# Substitutions in a minibinder against MsrB

The starting design is a 68-residue minibinder that rests against peptide methionine sulfoxide reductase MsrB through two helices and a loop. MsrB repairs oxidized methionine in proteins.

Target sequence: MKLTEQQWQQRLTDEQYRVTRLKGTEYPFTGKLLHHTADGTYHCVCCGAVLFSSDTKFDAGCGWPSFYQALEGKVKYHSDTSHGMQRTEILCSSCDAHLGHVFDDGPKPTGQRYCVNSVSLTFQHITKT

Starting binder sequence: DEEKKNYKYQEKYIKKILGNEEKYKKFLKIDDDEDIDKLYKLFKKRGMQEITKEEFKDFIKKFKKYMQ

Co-folded model of the target and the binder:
Amino acid sequence: MKLTEQQWQQRLTDEQYRVTRLKGTEYPFTGKLLHHTADGTYHCVCCGAVLFSSDTKFDAGCGWPSFYQALEGKVKYHSDTSHGMQRTEILCSSCDAHLGHVFDDGPKPTGQRYCVNSVSLTFQHITKT
Amino acid sequence: DEEKKNYKYQEKYIKKILGNEEKYKKFLKIDDDEDIDKLYKLFKKRGMQEITKEEFKDFIKKFKKYMQ
């Protein structure tokens, strides 16, 4: 999904745009989804694509929502050497929205910690039929 | 309110990383760049890899200002 920068700015709040399109980072401990515990799915704020299940969300004890696994094929990965750091950026595979980074200090079963900006996500409850 | 609640989470996190009240009291007095470098290295191991050192300095500065 590709939109112009003006179209993204019209769809997103300034903070959503700064984080998802300009690769900013949400200020720690401020995200509305940081302590969110309801059952459901987490979606890209830009394009609505499903990215994470609540089943993989865990409390990492840090300042951003954390997941130990992304839904298969929904997140893509880029090497990030900015700021003198070596990190793996995670992006929405559909619209390239910046989500945050993935680290190898996560829990079993994956050993991974997807550190995700709360403003990059929306949440949808799952109701069983 | 939300801001007050967010700072309480920050305080809990910082206290946990520093390990005791004496280190926390000392932390509140730090304003030296070299001491901030040491703090960033410590905090980076404990979940702050997502932010840069400059963003970490800002985080510490705002936290200390709120706690005054």

All structures and effects described here come from computational prediction of the interface, with nothing measured.

The binder's loop, from Met48 to Thr52, lies across target Thr25, Trp64 and neighboring strands. Within it, Gln49 and Glu50 both make backbone hydrogen bonds to target Arg87. Helix 1 meets target Phe29 and His35, while helix 4 covers target Tyr27, Pro28 and Phe29. Each variant is made from and compared with the template, the best design so far, which is replaced only when a variant improves on it.

1. N6H in helix 1 and I51F in the loop together make predicted affinity fall sharply. In the template, binder Asn6 grazes target Phe29 and Thr30, and binder Ile51 rests on target Thr25 and Trp64. Both substitutions introduce larger, ring-shaped side chains, but the variant cannot be placed reliably, and neither can be singled out as the cause.

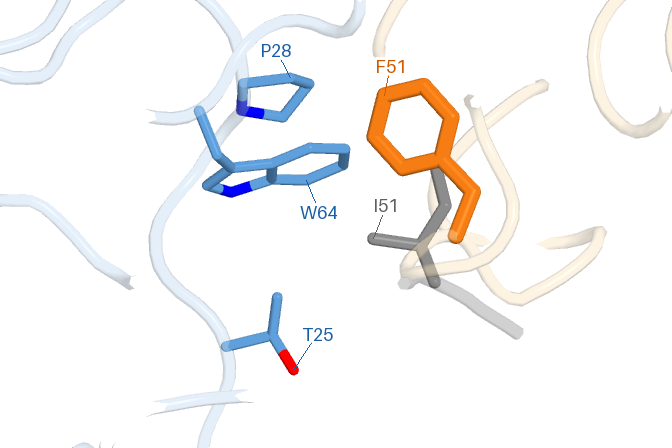
Binder I51F beside target Thr25, Pro28 and Trp64, with the old side chain gray, the new one orange and target residues blue. Only one of the repeated predictions is pictured each time, with dashes for its possible hydrogen bonds; the text follows the consensus of the predictions, so the two can differ.

2. Y9I in helix 1 with E55G in helix 4 is expected to hurt greatly. Binder Tyr9 lies against target His35, while binder Glu55 only brushes target Thr25. Isoleucine has less reach than tyrosine and no polar group, and glycine tends to loosen helices. Either could matter, but there is no dependable model of the complex to distinguish them.

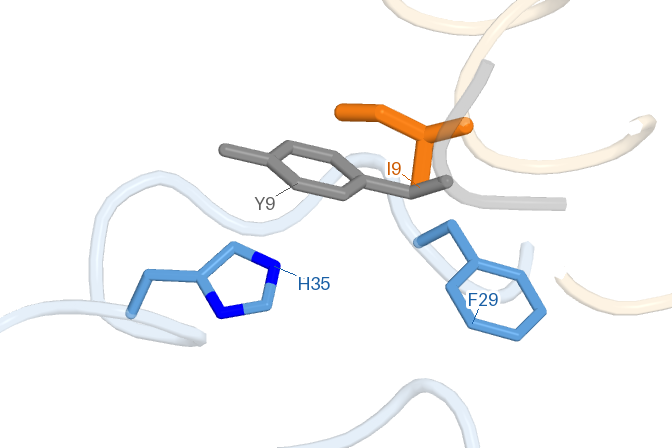
Binder Y9I with target Phe29 and His35.

3. With Q10Y in helix 1 and F59L in helix 4, predicted affinity falls steeply. Binder Gln10 contacts target Phe29, and binder Phe59 spans target Tyr27, Pro28 and Phe29. The variant's position is uncertain. Leucine may give up a flat surface suited to these rings, although the added bulk at position 10 could also contribute.

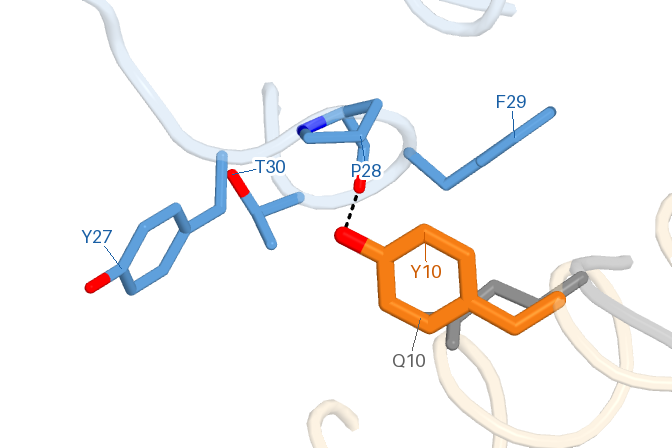
Binder Q10Y near target Tyr27, Pro28, Phe29 and Thr30.

4. The loop substitutions G47Q and E50S lower predicted affinity. Binder Glu50 reaches target Gly100, His101 and Cys115, hydrogen bonding to the histidine. Serine keeps the backbone bond to target Arg87 and the contact with Trp64 but falls short of those strand residues. Binder Gln47, like the glycine, only skims the surface. The space vacated at position 50 is a plausible cause, though that change is not isolated.

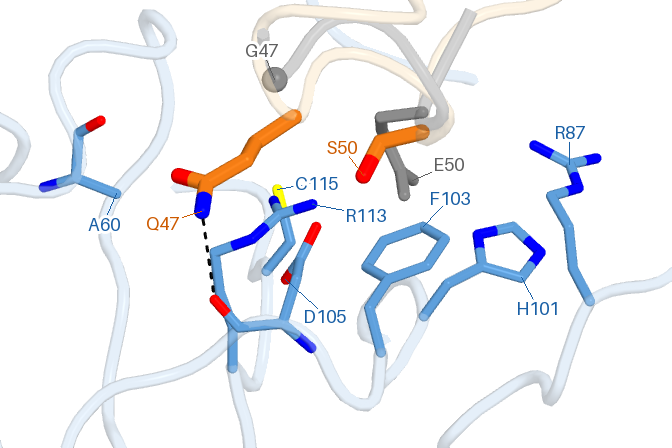
Binder E50S and G47Q among target residues including Ala60, Arg87, His101 and Cys115.

5. N6H alone is expected to hurt. The histidine settles against target Thr30, which the asparagine only grazed, but contacts disappear elsewhere: binder Gln49 with target Asp105, binder Glu50 with target Thr25, and binder Phe59 with target Phe29. Accommodating the ring may shift the binder as a whole, so a local gain need not benefit the interface.

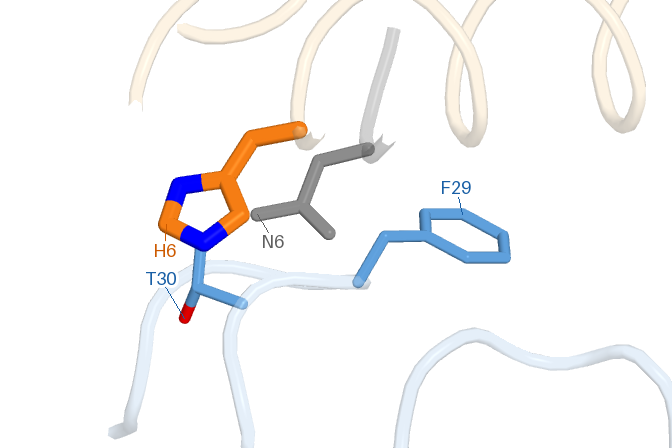
Binder N6H next to target Phe29 and Thr30.

6. Combining Q49D and E50S in the loop brings a large fall in predicted affinity. Binder Gln49 lies on target Phe103 and hydrogen bonds to target Asp105 and Arg113. Aspartate is shorter and would bring a negative charge near Asp105. No reliable placement emerges, whereas variant 4 retained one with E50S, suggesting that Q49D adds damage of its own.

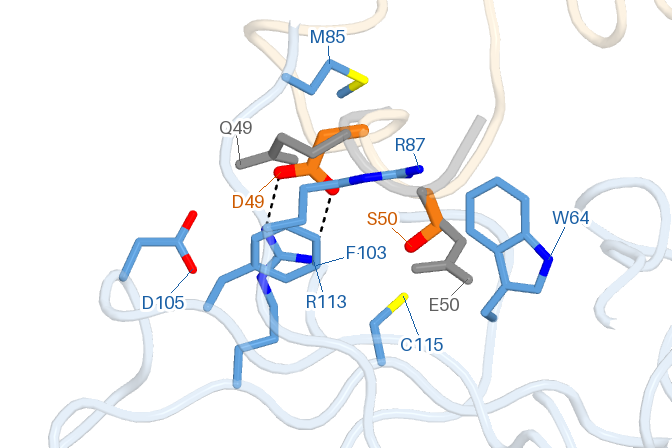
Binder E50S and Q49D with target residues including Trp64, Phe103, Asp105 and Arg113.

7. Q49V by itself makes predicted affinity fall sharply. Valine branches close to the backbone and has neither the length nor the amide of glutamine. Its contacts cannot be established, but it may fail to reach target Phe103 or may distort the backbone that bonds to target Arg87. This single substitution shows how sensitive the loop position is.

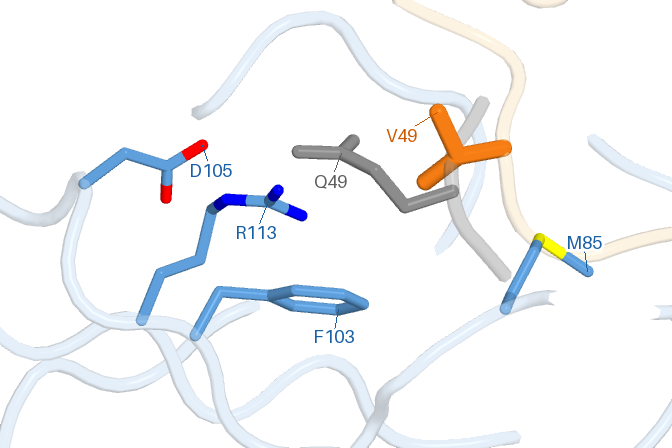
Binder Q49V facing target Met85, Phe103, Asp105 and Arg113.

8. K44V in helix 3, paired with Q49W, is expected to hurt severely. Binder Lys44 has only a glancing contact with target Met85, and the variant finds no well-defined position. Tryptophan may be too broad and rigid for the space glutamine occupies beside target Phe103, although valine, a poor helix former, could share the blame.

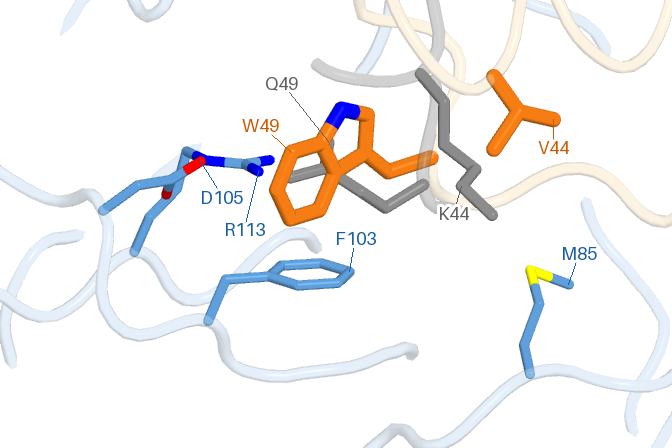
Binder Q49W and K44V with target Met85, Phe103, Asp105 and Arg113.

9. When N6D accompanies F59L, predicted affinity falls far below that of the template. Aspartate adds charge where binder Asn6 brushes target Phe29 and Thr30, and leucine removes the ring that covers target Tyr27 and Pro28. The new contacts are uncertain. Both variants carrying F59L fare badly, which hints at an aromatic preference without isolating it.

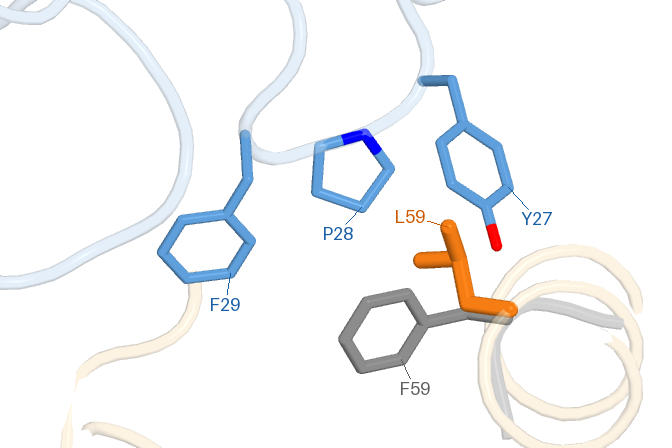
Binder F59L, superimposed on the template's pose, beside target Tyr27, Pro28 and Phe29.

10. Y13M in helix 1 with E50M in the loop leaves predicted affinity about the same. Binder Met13 keeps the tyrosine's contact with target Phe29 but loses Gly61. Binder Met50 gives up the hydrogen bond to target His101, stays against Trp64, Gly100 and Cys115, and reaches Val116 and Asn117. A charge at position 50 thus appears dispensable. The substitutions may each be neutral or may cancel, and the template stands.

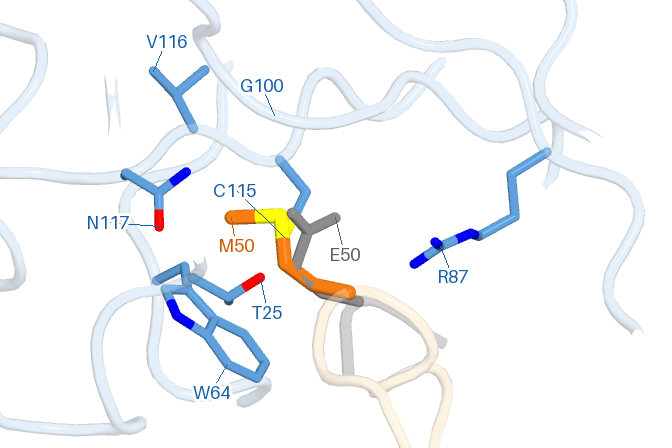
Binder E50M among target residues including Trp64, Gly100, Cys115 and Asn117.

11. The loop substitution T52H lowers predicted affinity. Threonine rests against target His83, and histidine keeps that contact while adding a hydrogen bond. Elsewhere, binder Glu55 gains a salt bridge with target Arg18, and binder Gln49 loses its bond to target Asp105. These changes, mostly gains, do not explain the decline.

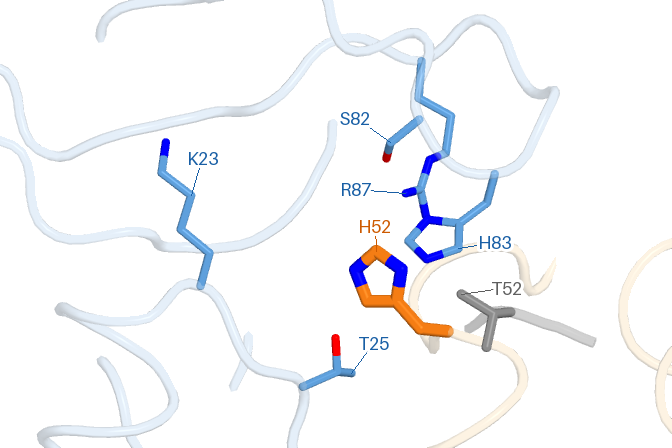
Binder T52H near target Lys23, Thr25, Ser82, His83 and Arg87.

12. E50D together with D58Q in helix 4 is expected to hurt greatly. Binder Asp58 makes only slight contact with target Tyr27, whereas binder Glu50 extends past target Trp64 to His101 and Cys115. Aspartate preserves the charge but is one carbon shorter. Lost reach is a reasonable inference, though the variant has no trustworthy placement and D58Q may contribute.

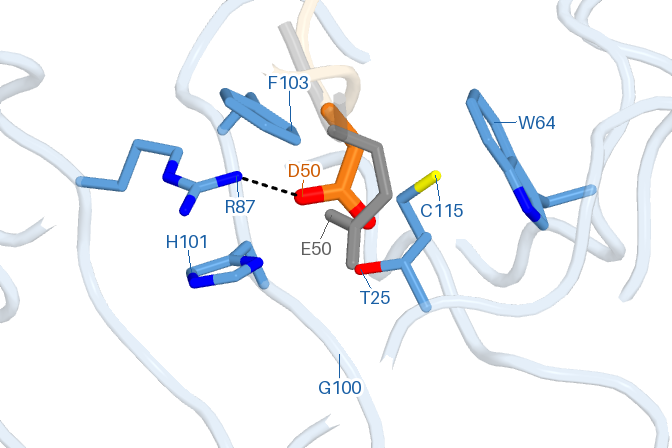
Binder E50D with target residues including Trp64, Gly100, His101 and Cys115.

13. With Q10S in helix 1, predicted affinity falls. Serine still touches target Phe29, but binder Glu50 and Ile51 lose their packing against target Thr25, and binder Gln49 its bond to target Asp105. New contacts form too, including binder Met48 with target Phe29. The smaller side chain may let the binder settle differently, at a cost to the loop.

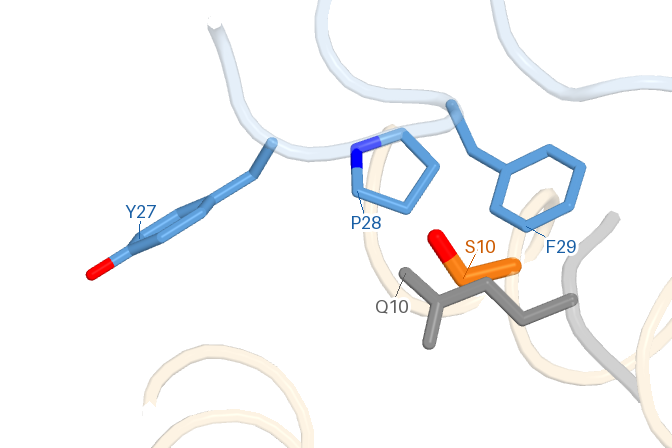
Binder Q10S beside target Tyr27, Pro28 and Phe29.

14. E50M combined with F59W raises predicted affinity, and this variant becomes the template. Binder Met50 again trades target His101 for Val116 and Asn117, while binder Trp59 covers target Tyr27 and Pro28 but loses Phe29. Binder Asp58 and Asn6 close onto target Tyr27 and Thr30, respectively. Methionine plausibly suits the nonpolar surface of target Trp64 and Cys115, and tryptophan offers a broader ring, but neither effect is isolated. The bond from binder Gln49 to target Asp105 disappears here too, so its loss alone is unlikely to explain earlier declines.

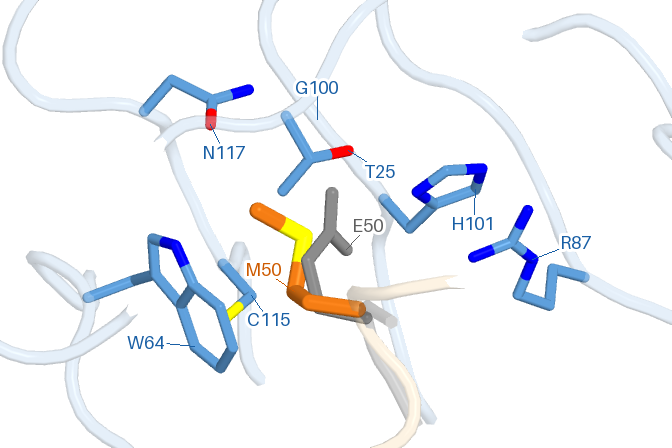
Binder E50M surrounded by target residues including Thr25, Trp64, Cys115 and Asn117.

15. Y9E in helix 1 is expected to help, and it is carried forward. In the current template, binder Tyr9 lies against target Phe29 and His35. Glutamate preserves both contacts and adds a hydrogen bond to His35, although binder Asn6 loses its packing against target Thr30. The benefit probably comes from a side chain long enough to pack while offering its carboxylate to the histidine.

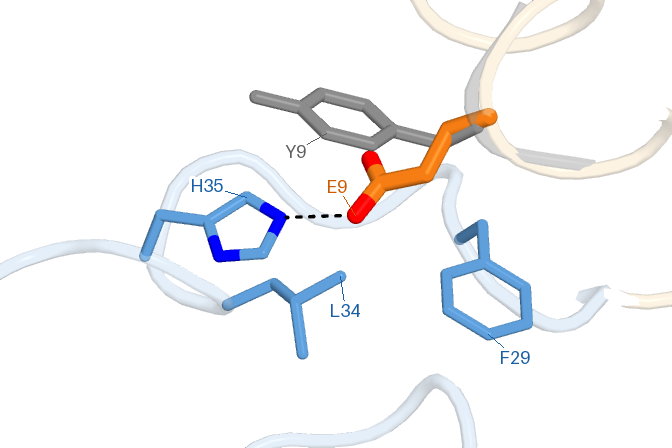
Binder Y9E with target Phe29, Leu34 and His35.

16. I51F, now made alone, leaves predicted affinity essentially unchanged. Phenylalanine retains the isoleucine's contacts with target Thr25 and Trp64 and adds Tyr27 and Pro28. However, binder Glu55 loses a hydrogen bond to the target Thr25 backbone, and binder Asp58 slips from target Tyr27, perhaps offsetting the gain. The ring is tolerated in this setting, but the template keeps Ile51.

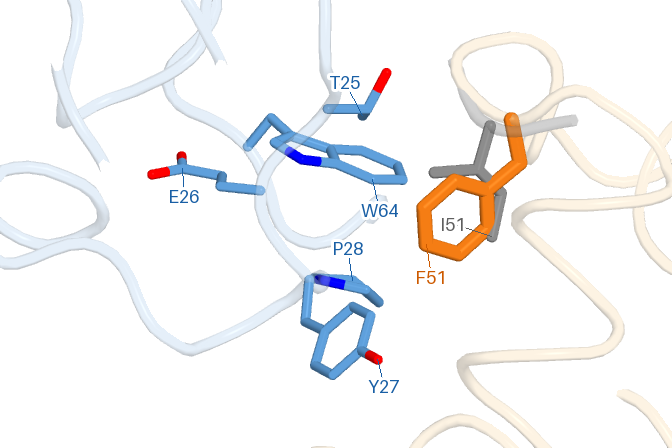
Binder I51F near target Thr25, Glu26, Tyr27, Pro28 and Trp64.

17. With Y40F in helix 3 and Q49M in the loop, predicted affinity rises, and both are kept. Binder Tyr40 grazes target Met85, while the phenylalanine has no consistent contact. Binder Met49 gives up the hydrogen bond to target Arg113, retains Phe103 and the backbone bond to Arg87, and adds packing against Met85. Unlike aspartate, valine or tryptophan, methionine preserves the length and flexibility of glutamine. Q49M is therefore the likelier contributor, though Y40F cannot be excluded.

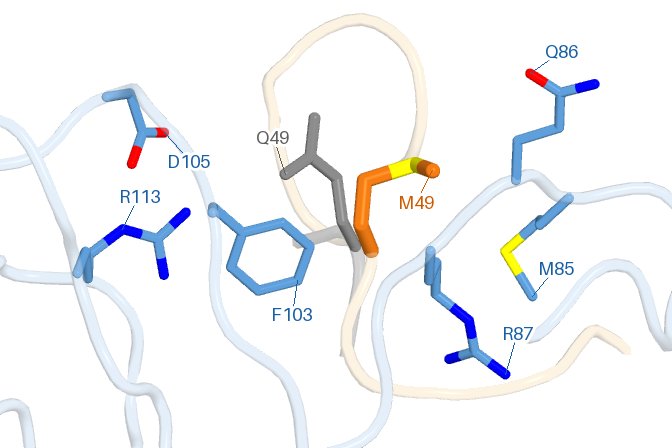
Binder Q49M beside target residues including Met85, Arg87, Phe103 and Arg113.

The best design is variant 17, which carries Y9E, Y40F, Q49M, E50M and F59W. Its interface is modelled with confidence, and its predicted affinity is far above that of the starting design.

Final binder sequence: DEEKKNYKEQEKYIKKILGNEEKYKKFLKIDDDEDIDKLFKLFKKRGMMMITKEEFKDWIKKFKKYMQ

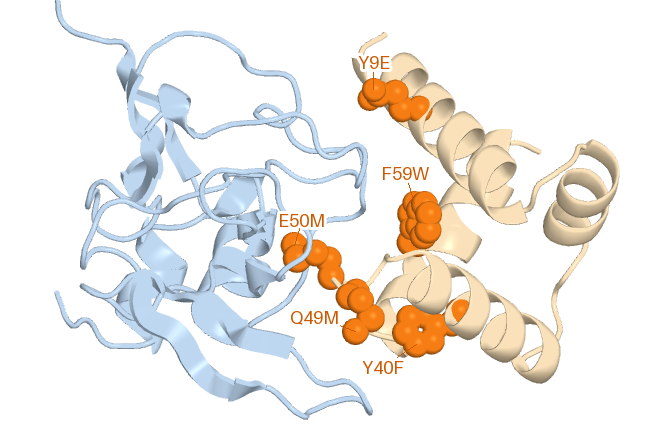
The final complex, with the target pale blue, the binder pale orange and side chains that differ from the start as orange spheres.

The predictions favor a binder whose loop makes backbone hydrogen bonds to target Arg87 and presents long, flexible side chains at positions 49 and 50. Methionine serves at both, the first against target Met85 and Phe103, the second against target Thr25, Trp64, Gly100 and Cys115. Hydrophobic binder residues at 48 and 51 also meet target Trp64, and threonine is preferred to histidine at 52, beside target His83.

On the helices, the predictions favor glutamate at binder position 9 to hydrogen bond with target His35, glutamine over serine at 10 against target Phe29, and an aromatic ring at 59 over target Tyr27 and Pro28. They argue against valine at 49 and histidine at 6. On the weaker evidence of paired substitutions, they also discourage aspartate or tryptophan at 49, short side chains at 50 and leucine at 59. An added contact is expected to be useful only if the rest of the interface can accommodate it.